# Fitting an antibody to a PadR family regulator

A proline flanked by two glycines sits at the start of a helix in the target, a PadR family transcriptional regulator. The binder is an antibody Fv modelled against this site. All structures and binding outcomes here are computed predictions, not laboratory observations.

Target sequence: MKQRIKPFLPLSPASLHILLALAAEDLHGYGIMQEIARQSAGQYKIGPGTLYDNLKKLVGQGLVEETASRSATSDPRRRYYRLKALGRGVLVADIKRLTGVLREARTRLRVLKPRRA

Starting binder: VH: QVQLQESGPGLVKPSETLSLTCTVSGYSILSGRGWGWIRQPPGKGLEWIGSIYGIDLTLYNPSLKTRVTISVDTSKNQFSLKLSSVTAADTAVYYCARLTESKDPFTGNWSLDIDIWGQGTMVTVSS VL: QSALTQPPSASGSPGQSVTISCTGTSSDIGGNNLVSWYQQHPGKAPKLMIYEVSKRPSGVPDRFSGSKSGNTASLTVSGLQAEDEADYYCSSFDSNFNLVFGGGTKLTVL

Numbering runs sequentially along each chain. Binder residues are marked heavy or light, and unmarked residues belong to the target.

At the start, heavy Y53, L57 and L59 of CDR-H2 gather around the proline, target P48. CDR-H3 follows the target from K45 to T50, light F97 rests beside target M33, and heavy-chain polar contacts reach the target's arginine loop, R77 to R79.

## CDR-H2 and the light chain

Design 1. Should heavy Y53L/light N32Y bind the target worse than the running best, here the starting design?

Result: Yes, it is predicted to bind far worse. Heavy Y53 lies against target P48, G49 and Y52, while light N32 has no stable contact. The variant cannot be placed reliably, so its contacts are unknown. Aromatic rings often pair well with proline, and losing one may be the cause, but neither change is tested alone.

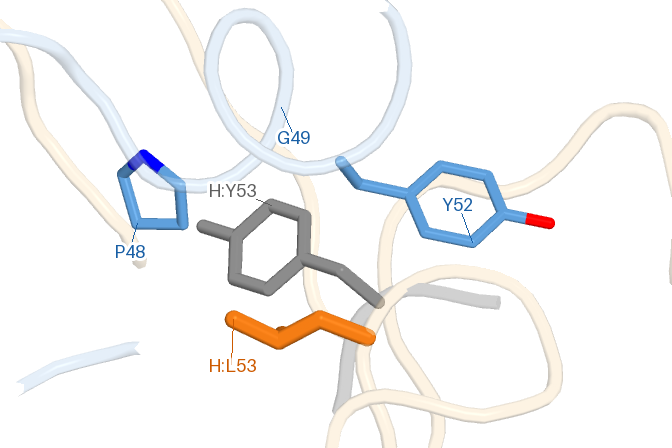
Heavy Y53L, with the old side chain in gray, the new one in orange and target P48, G49 and Y52 in blue. Only one of the repeated predictions is pictured each time, with dashes for its possible hydrogen bonds; only those that persist from model to model count as bonds in the text.

Design 2. Is heavy D56S/light F97L a weaker or stronger partner for the target?

Result: Much weaker, according to the prediction, and no dependable pose emerges. Serine cannot keep the salt bridge from heavy D56 to target R79. Leucine offers less surface than the light F97 ring, which covers target M33, K45, I46 and G47. Either loss could matter.

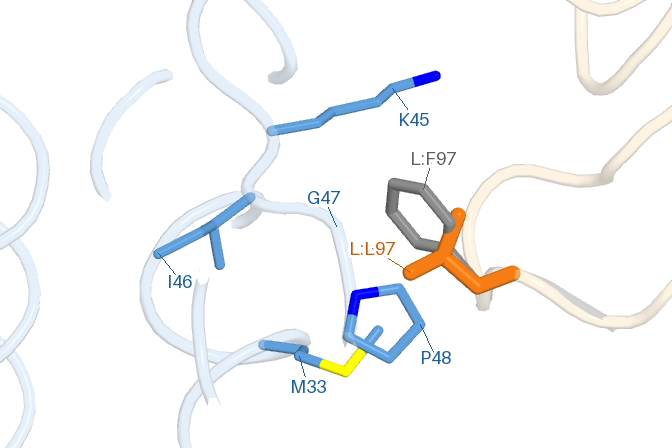
Light F97L, laid onto the earlier design's pose, beside target M33 and K45 to P48.

## CDR-H3 and the loop before the proline

Design 3. What binding outcome is expected for heavy W110L relative to the running best?

Result: Binding is expected to be impaired. Heavy W110 lies along target K45, I46 and G47 and hydrogen-bonds to the K45 backbone. Leucine, smaller and without a side-chain donor, touches only G47. In these surroundings, nothing seems to make up for the lost contacts.

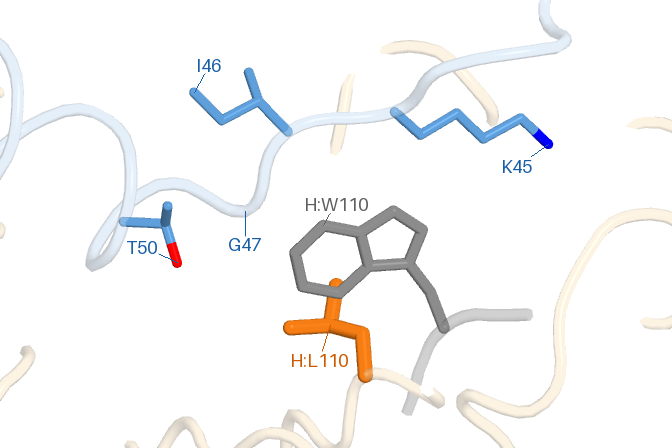
Heavy W110L beside target K45, I46, G47 and T50.

Design 4. Would heavy T58P/E101D/W110Y bind less well than the running best?

Result: Yes, modelled binding is worse, and the pose is uncertain. Heavy E101 hydrogen-bonds to the backbone of target G49 and T50 and to the T50 side chain. A carboxylate suits the start of a helix, but aspartate may fall short. Proline could also disturb the backbone bond from heavy T58 to target R78, and tyrosine may not reproduce the tryptophan's bond to K45.

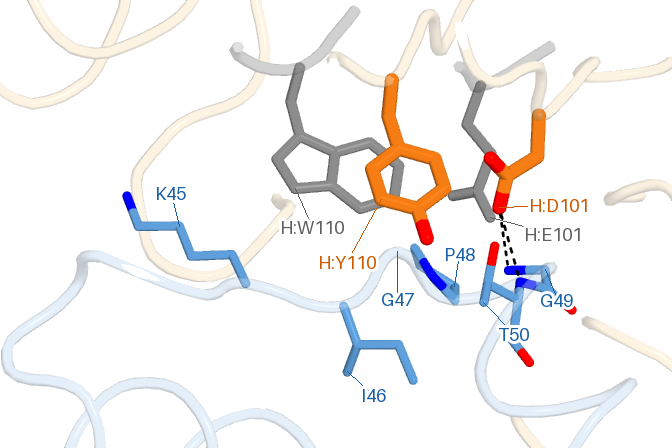
Heavy E101D/W110Y along target K45 to T50.

Design 5. Does heavy K103S/T107R make a weaker or stronger partner?

Result: A far weaker one is predicted. Heavy K103 donates a hydrogen bond to the backbone of target K45, which serine is probably too short to reach. Heavy T107 has no lasting contact, and arginine adds bulk and positive charge there. Without a trustworthy structure, these remain possible causes only.

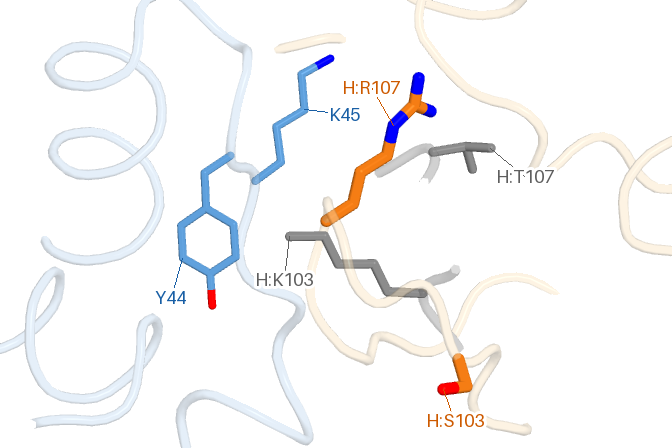
Heavy K103S/T107R near target Y44 and K45.

## The surface around target M33, P48 and Y52

Design 6. How is heavy I55L/light F97L expected to compare with the running best?

Result: Predicted binding is greatly impaired, with no settled pose. Heavy I55 only grazes target Y52, and leucine is a similar residue. Light F97L again removes the ring beside target M33, making it the likelier cause, though it is not isolated.

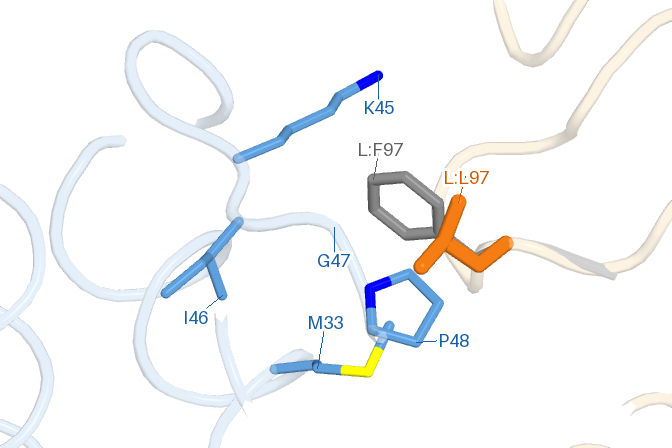
Light F97L, overlaid on the earlier design's pose, with target M33 and K45 to P48.

Design 7. Should heavy L57Y/W110Y bind worse than the running best?

Result: Yes, far worse in the prediction. Heavy L57 nestles among target G29, P48, L51 and Y52, where a rigid, polar-tipped tyrosine may not fit. The variant has no reliable pose to confirm this, and the change at heavy W110 may contribute.

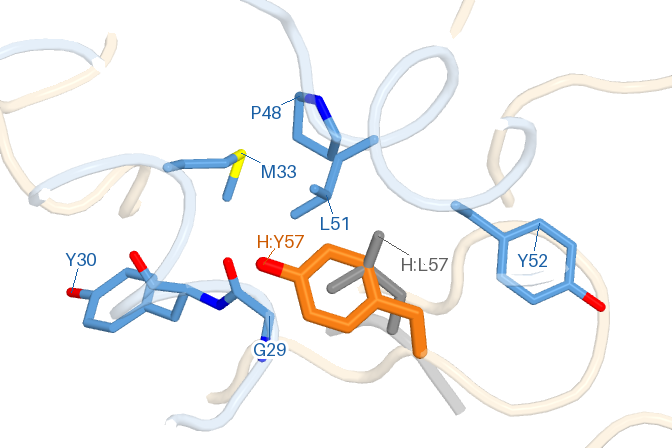
Heavy L57Y among target G29, Y30, M33, P48, L51 and Y52.

Design 8. Is heavy G54L/heavy K103T/light L99M a weaker or stronger partner?

Result: Far weaker, as computed, and its position on the target is unresolved. Heavy G54 just brushes target Y52, so leucine could crowd that spot or strain the loop. Threonine probably forfeits the bond from heavy K103 to target K45. Light L99 has no steady contact that would explain an effect.

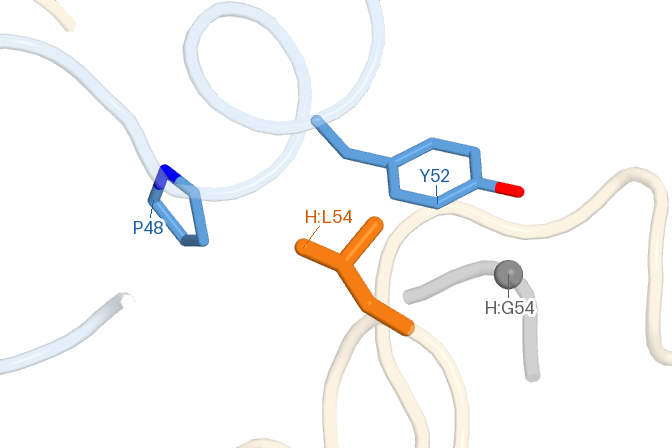
Heavy G54L near target P48 and Y52.

Design 9. What is the expected outcome of heavy Y53W/light F93L?

Result: Binding is predicted to improve, and this becomes the running best. Heavy W53 stays against target P48 and G49 but gives up Y52. Light position 93 makes no steady contact before or after. Elsewhere, heavy W110 gains target M33 and P48, and light F97 gains Q34. A broad ring seems to suit the proline, although either change could have helped the neighbouring residues settle.

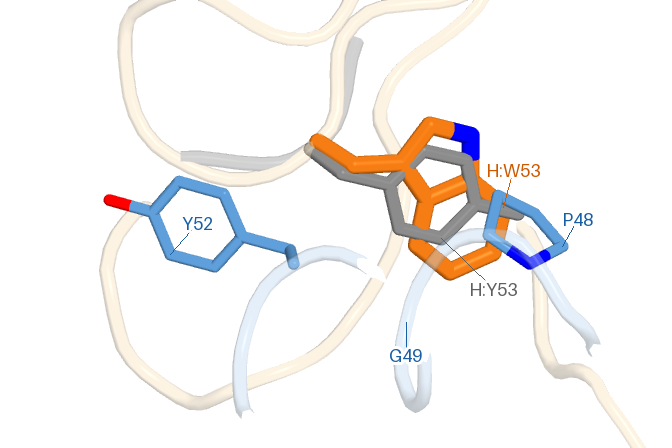
Heavy Y53W beside target P48, G49 and Y52.

Design 10. Should adding heavy L57I make the new running best bind worse?

Result: No, it is predicted to bind better, and the change is carried forward. Isoleucine keeps target L51 and Y52 but loses G29 and P48 in this structure, while light F97 loses Q34. The contacts do not explain the gain. Isoleucine branches closer to the backbone, which might steady the loop.

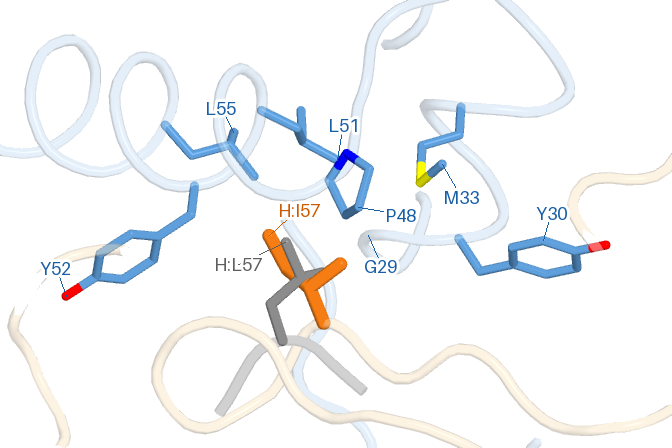
Heavy L57I among target residues including G29, P48, L51 and Y52.

Design 11. Is heavy G32A/I55R/W110L a weaker or stronger partner?

Result: Stronger, the prediction suggests, and all three changes join the running best. Heavy A32 turns a glancing touch on target G49 into packing. Heavy R55 trades isoleucine's contact with target R79 for a close approach of like charges, which is not an obvious benefit.

Heavy L110 meets target K45 and G47 but loses the tryptophan's hydrogen bond and its contacts with M33, I46 and P48. Heavy L112 now reaches P48. Since heavy W110L alone is unfavourable in design 3, the altered surroundings may compensate for it, or the other changes may outweigh its cost.

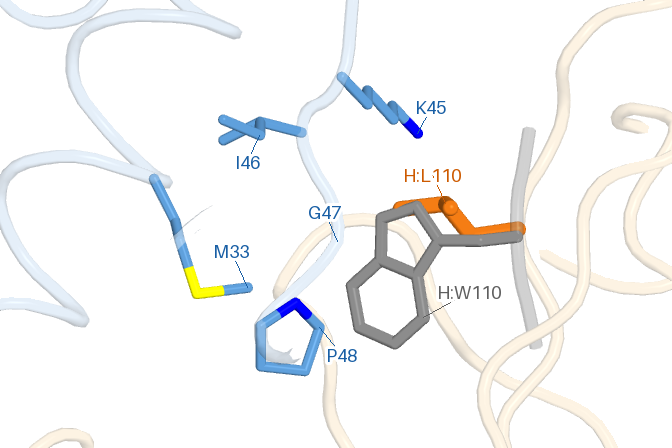
Heavy W110L with target M33 and K45 to P48.

## The arginine loop and the neighbouring helices

Design 12. What is expected of heavy T58Y/light F97L relative to the running best?

Result: Modelled binding is impaired. Heavy Y58 keeps the backbone bond to target R78 and leans on R77 and R78, but loses the additional hydrogen bond that threonine now makes to R78. Light F97 spans target Y30, M33 and K45, whereas leucine reaches only M33. Every design carrying light F97L fares worse, which suggests the ring matters, though another change always accompanies it.

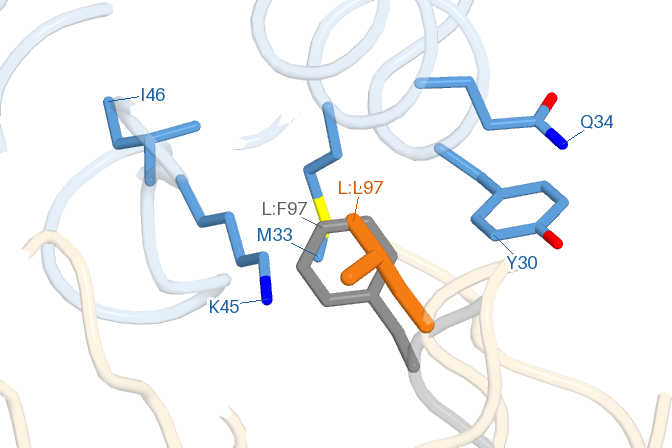
Light F97L with target Y30, M33, Q34, K45 and I46.

Design 13. Would heavy G54E/T58S/E101V bind worse than the running best?

Result: Yes, predicted binding is far worse, with no credible pose. Valine cannot replace the hydrogen bonds from heavy E101 to target G49 and T50, a plausible main cause. Glutamate also brings bulk and charge to heavy position 54, near target Y52, and serine may hold R78 differently from heavy T58.

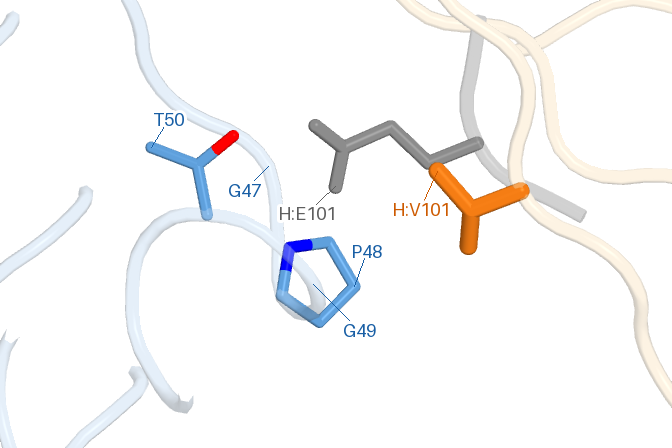
Heavy E101V beside target G47, P48, G49 and T50.

Design 14. Does heavy I57M/L59N/K103D give a weaker or stronger partner?

Result: A much weaker one, as modelled, and the pose shifts. Heavy M57 adds target P48 to isoleucine's current contacts, G29, L51 and Y52. Heavy N59 hydrogen-bonds to target Y30 but abandons leucine's contacts with M33 and P48. Heavy D103 bonds to target T50 and the G47 backbone, replacing a lysine that now scarcely reaches K45.

Elsewhere, heavy D56 and T58 lose hydrogen bonds to target Y81 and R78 respectively, and heavy L110 leaves G47. The new polar contacts apparently do not repay the established ones lost.

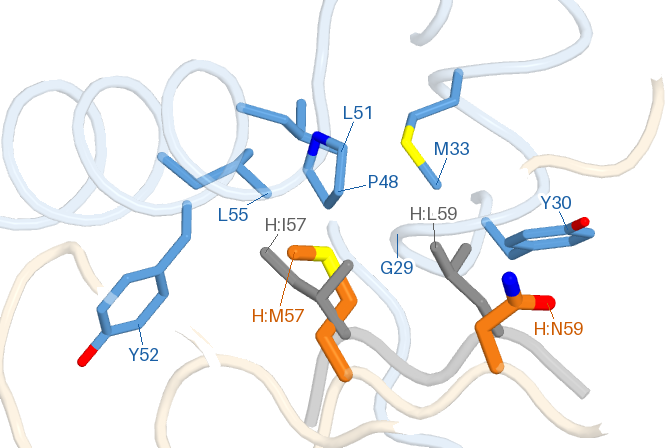
Heavy I57M/L59N among target residues including Y30, M33, P48, L51 and Y52.

Design 15. What binding outcome is expected for heavy D56W?

Result: Predicted binding is comparable, so the running best stays. Heavy D56 touches target R79 and Y81 and hydrogen-bonds to Y81, but sits near the negatively charged E66. Tryptophan removes both the bond and the like-charge pairing, and spreads over target Y52, L55, K56, V59, R79 and Y81. Heavy Y60 also gains target R77, and light F97 gains A37. The gains and losses seem to cancel.

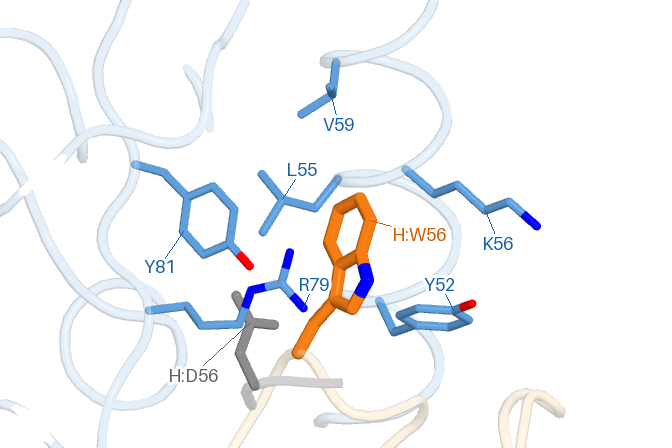
Heavy D56W with target Y52, L55, K56, V59, R79 and Y81.

## The whole interface

The overall best is design 11, predicted to bind far better than the start. It carries heavy G32A/Y53W/I55R/L57I/W110L and light F93L.

Final binder: VH: QVQLQESGPGLVKPSETLSLTCTVSGYSILSARGWGWIRQPPGKGLEWIGSIWGRDITLYNPSLKTRVTISVDTSKNQFSLKLSSVTAADTAVYYCARLTESKDPFTGNLSLDIDIWGQGTMVTVSS VL: QSALTQPPSASGSPGQSVTISCTGTSSDIGGNNLVSWYQQHPGKAPKLMIYEVSKRPSGVPDRFSGSKSGNTASLTVSGLQAEDEADYYCSSLDSNFNLVFGGGTKLTVL

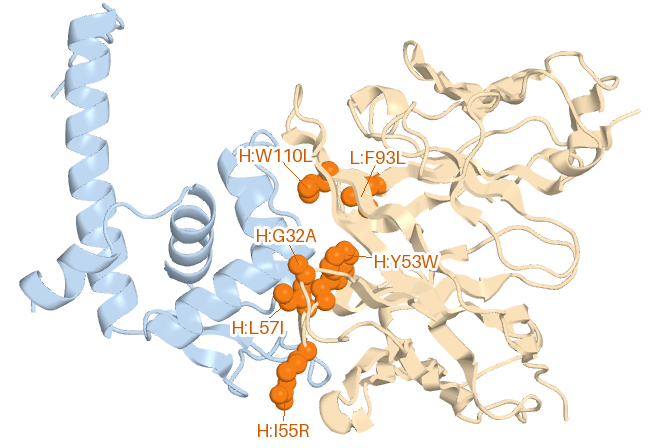
The final complex, with the target in pale blue, the binder in pale orange and side chains that differ from the start as orange spheres.

The predictions favour nonpolar cover around target P48 and its neighbours: an aromatic ring at heavy 53, isoleucine at heavy 57 against target L51 and Y52, and heavy L59 and light F97 against target Y30 and M33. They also favour keeping heavy E101 bonded to the start of the helix and heavy T58 bonded to the arginine loop. Heavy 56 accepts aspartate or tryptophan, while leucine at heavy 110 succeeds only alongside other changes.

The predictions disfavour designs that remove the ring at heavy 53 or light 97, enlarge heavy G54, shorten heavy E101, or put tyrosine at heavy 57 or asparagine at heavy 59. These cautions come from combined changes, so each is an inference. Overall, predicted binding seems to depend more on how well each side chain fits than on how much of the target it touches.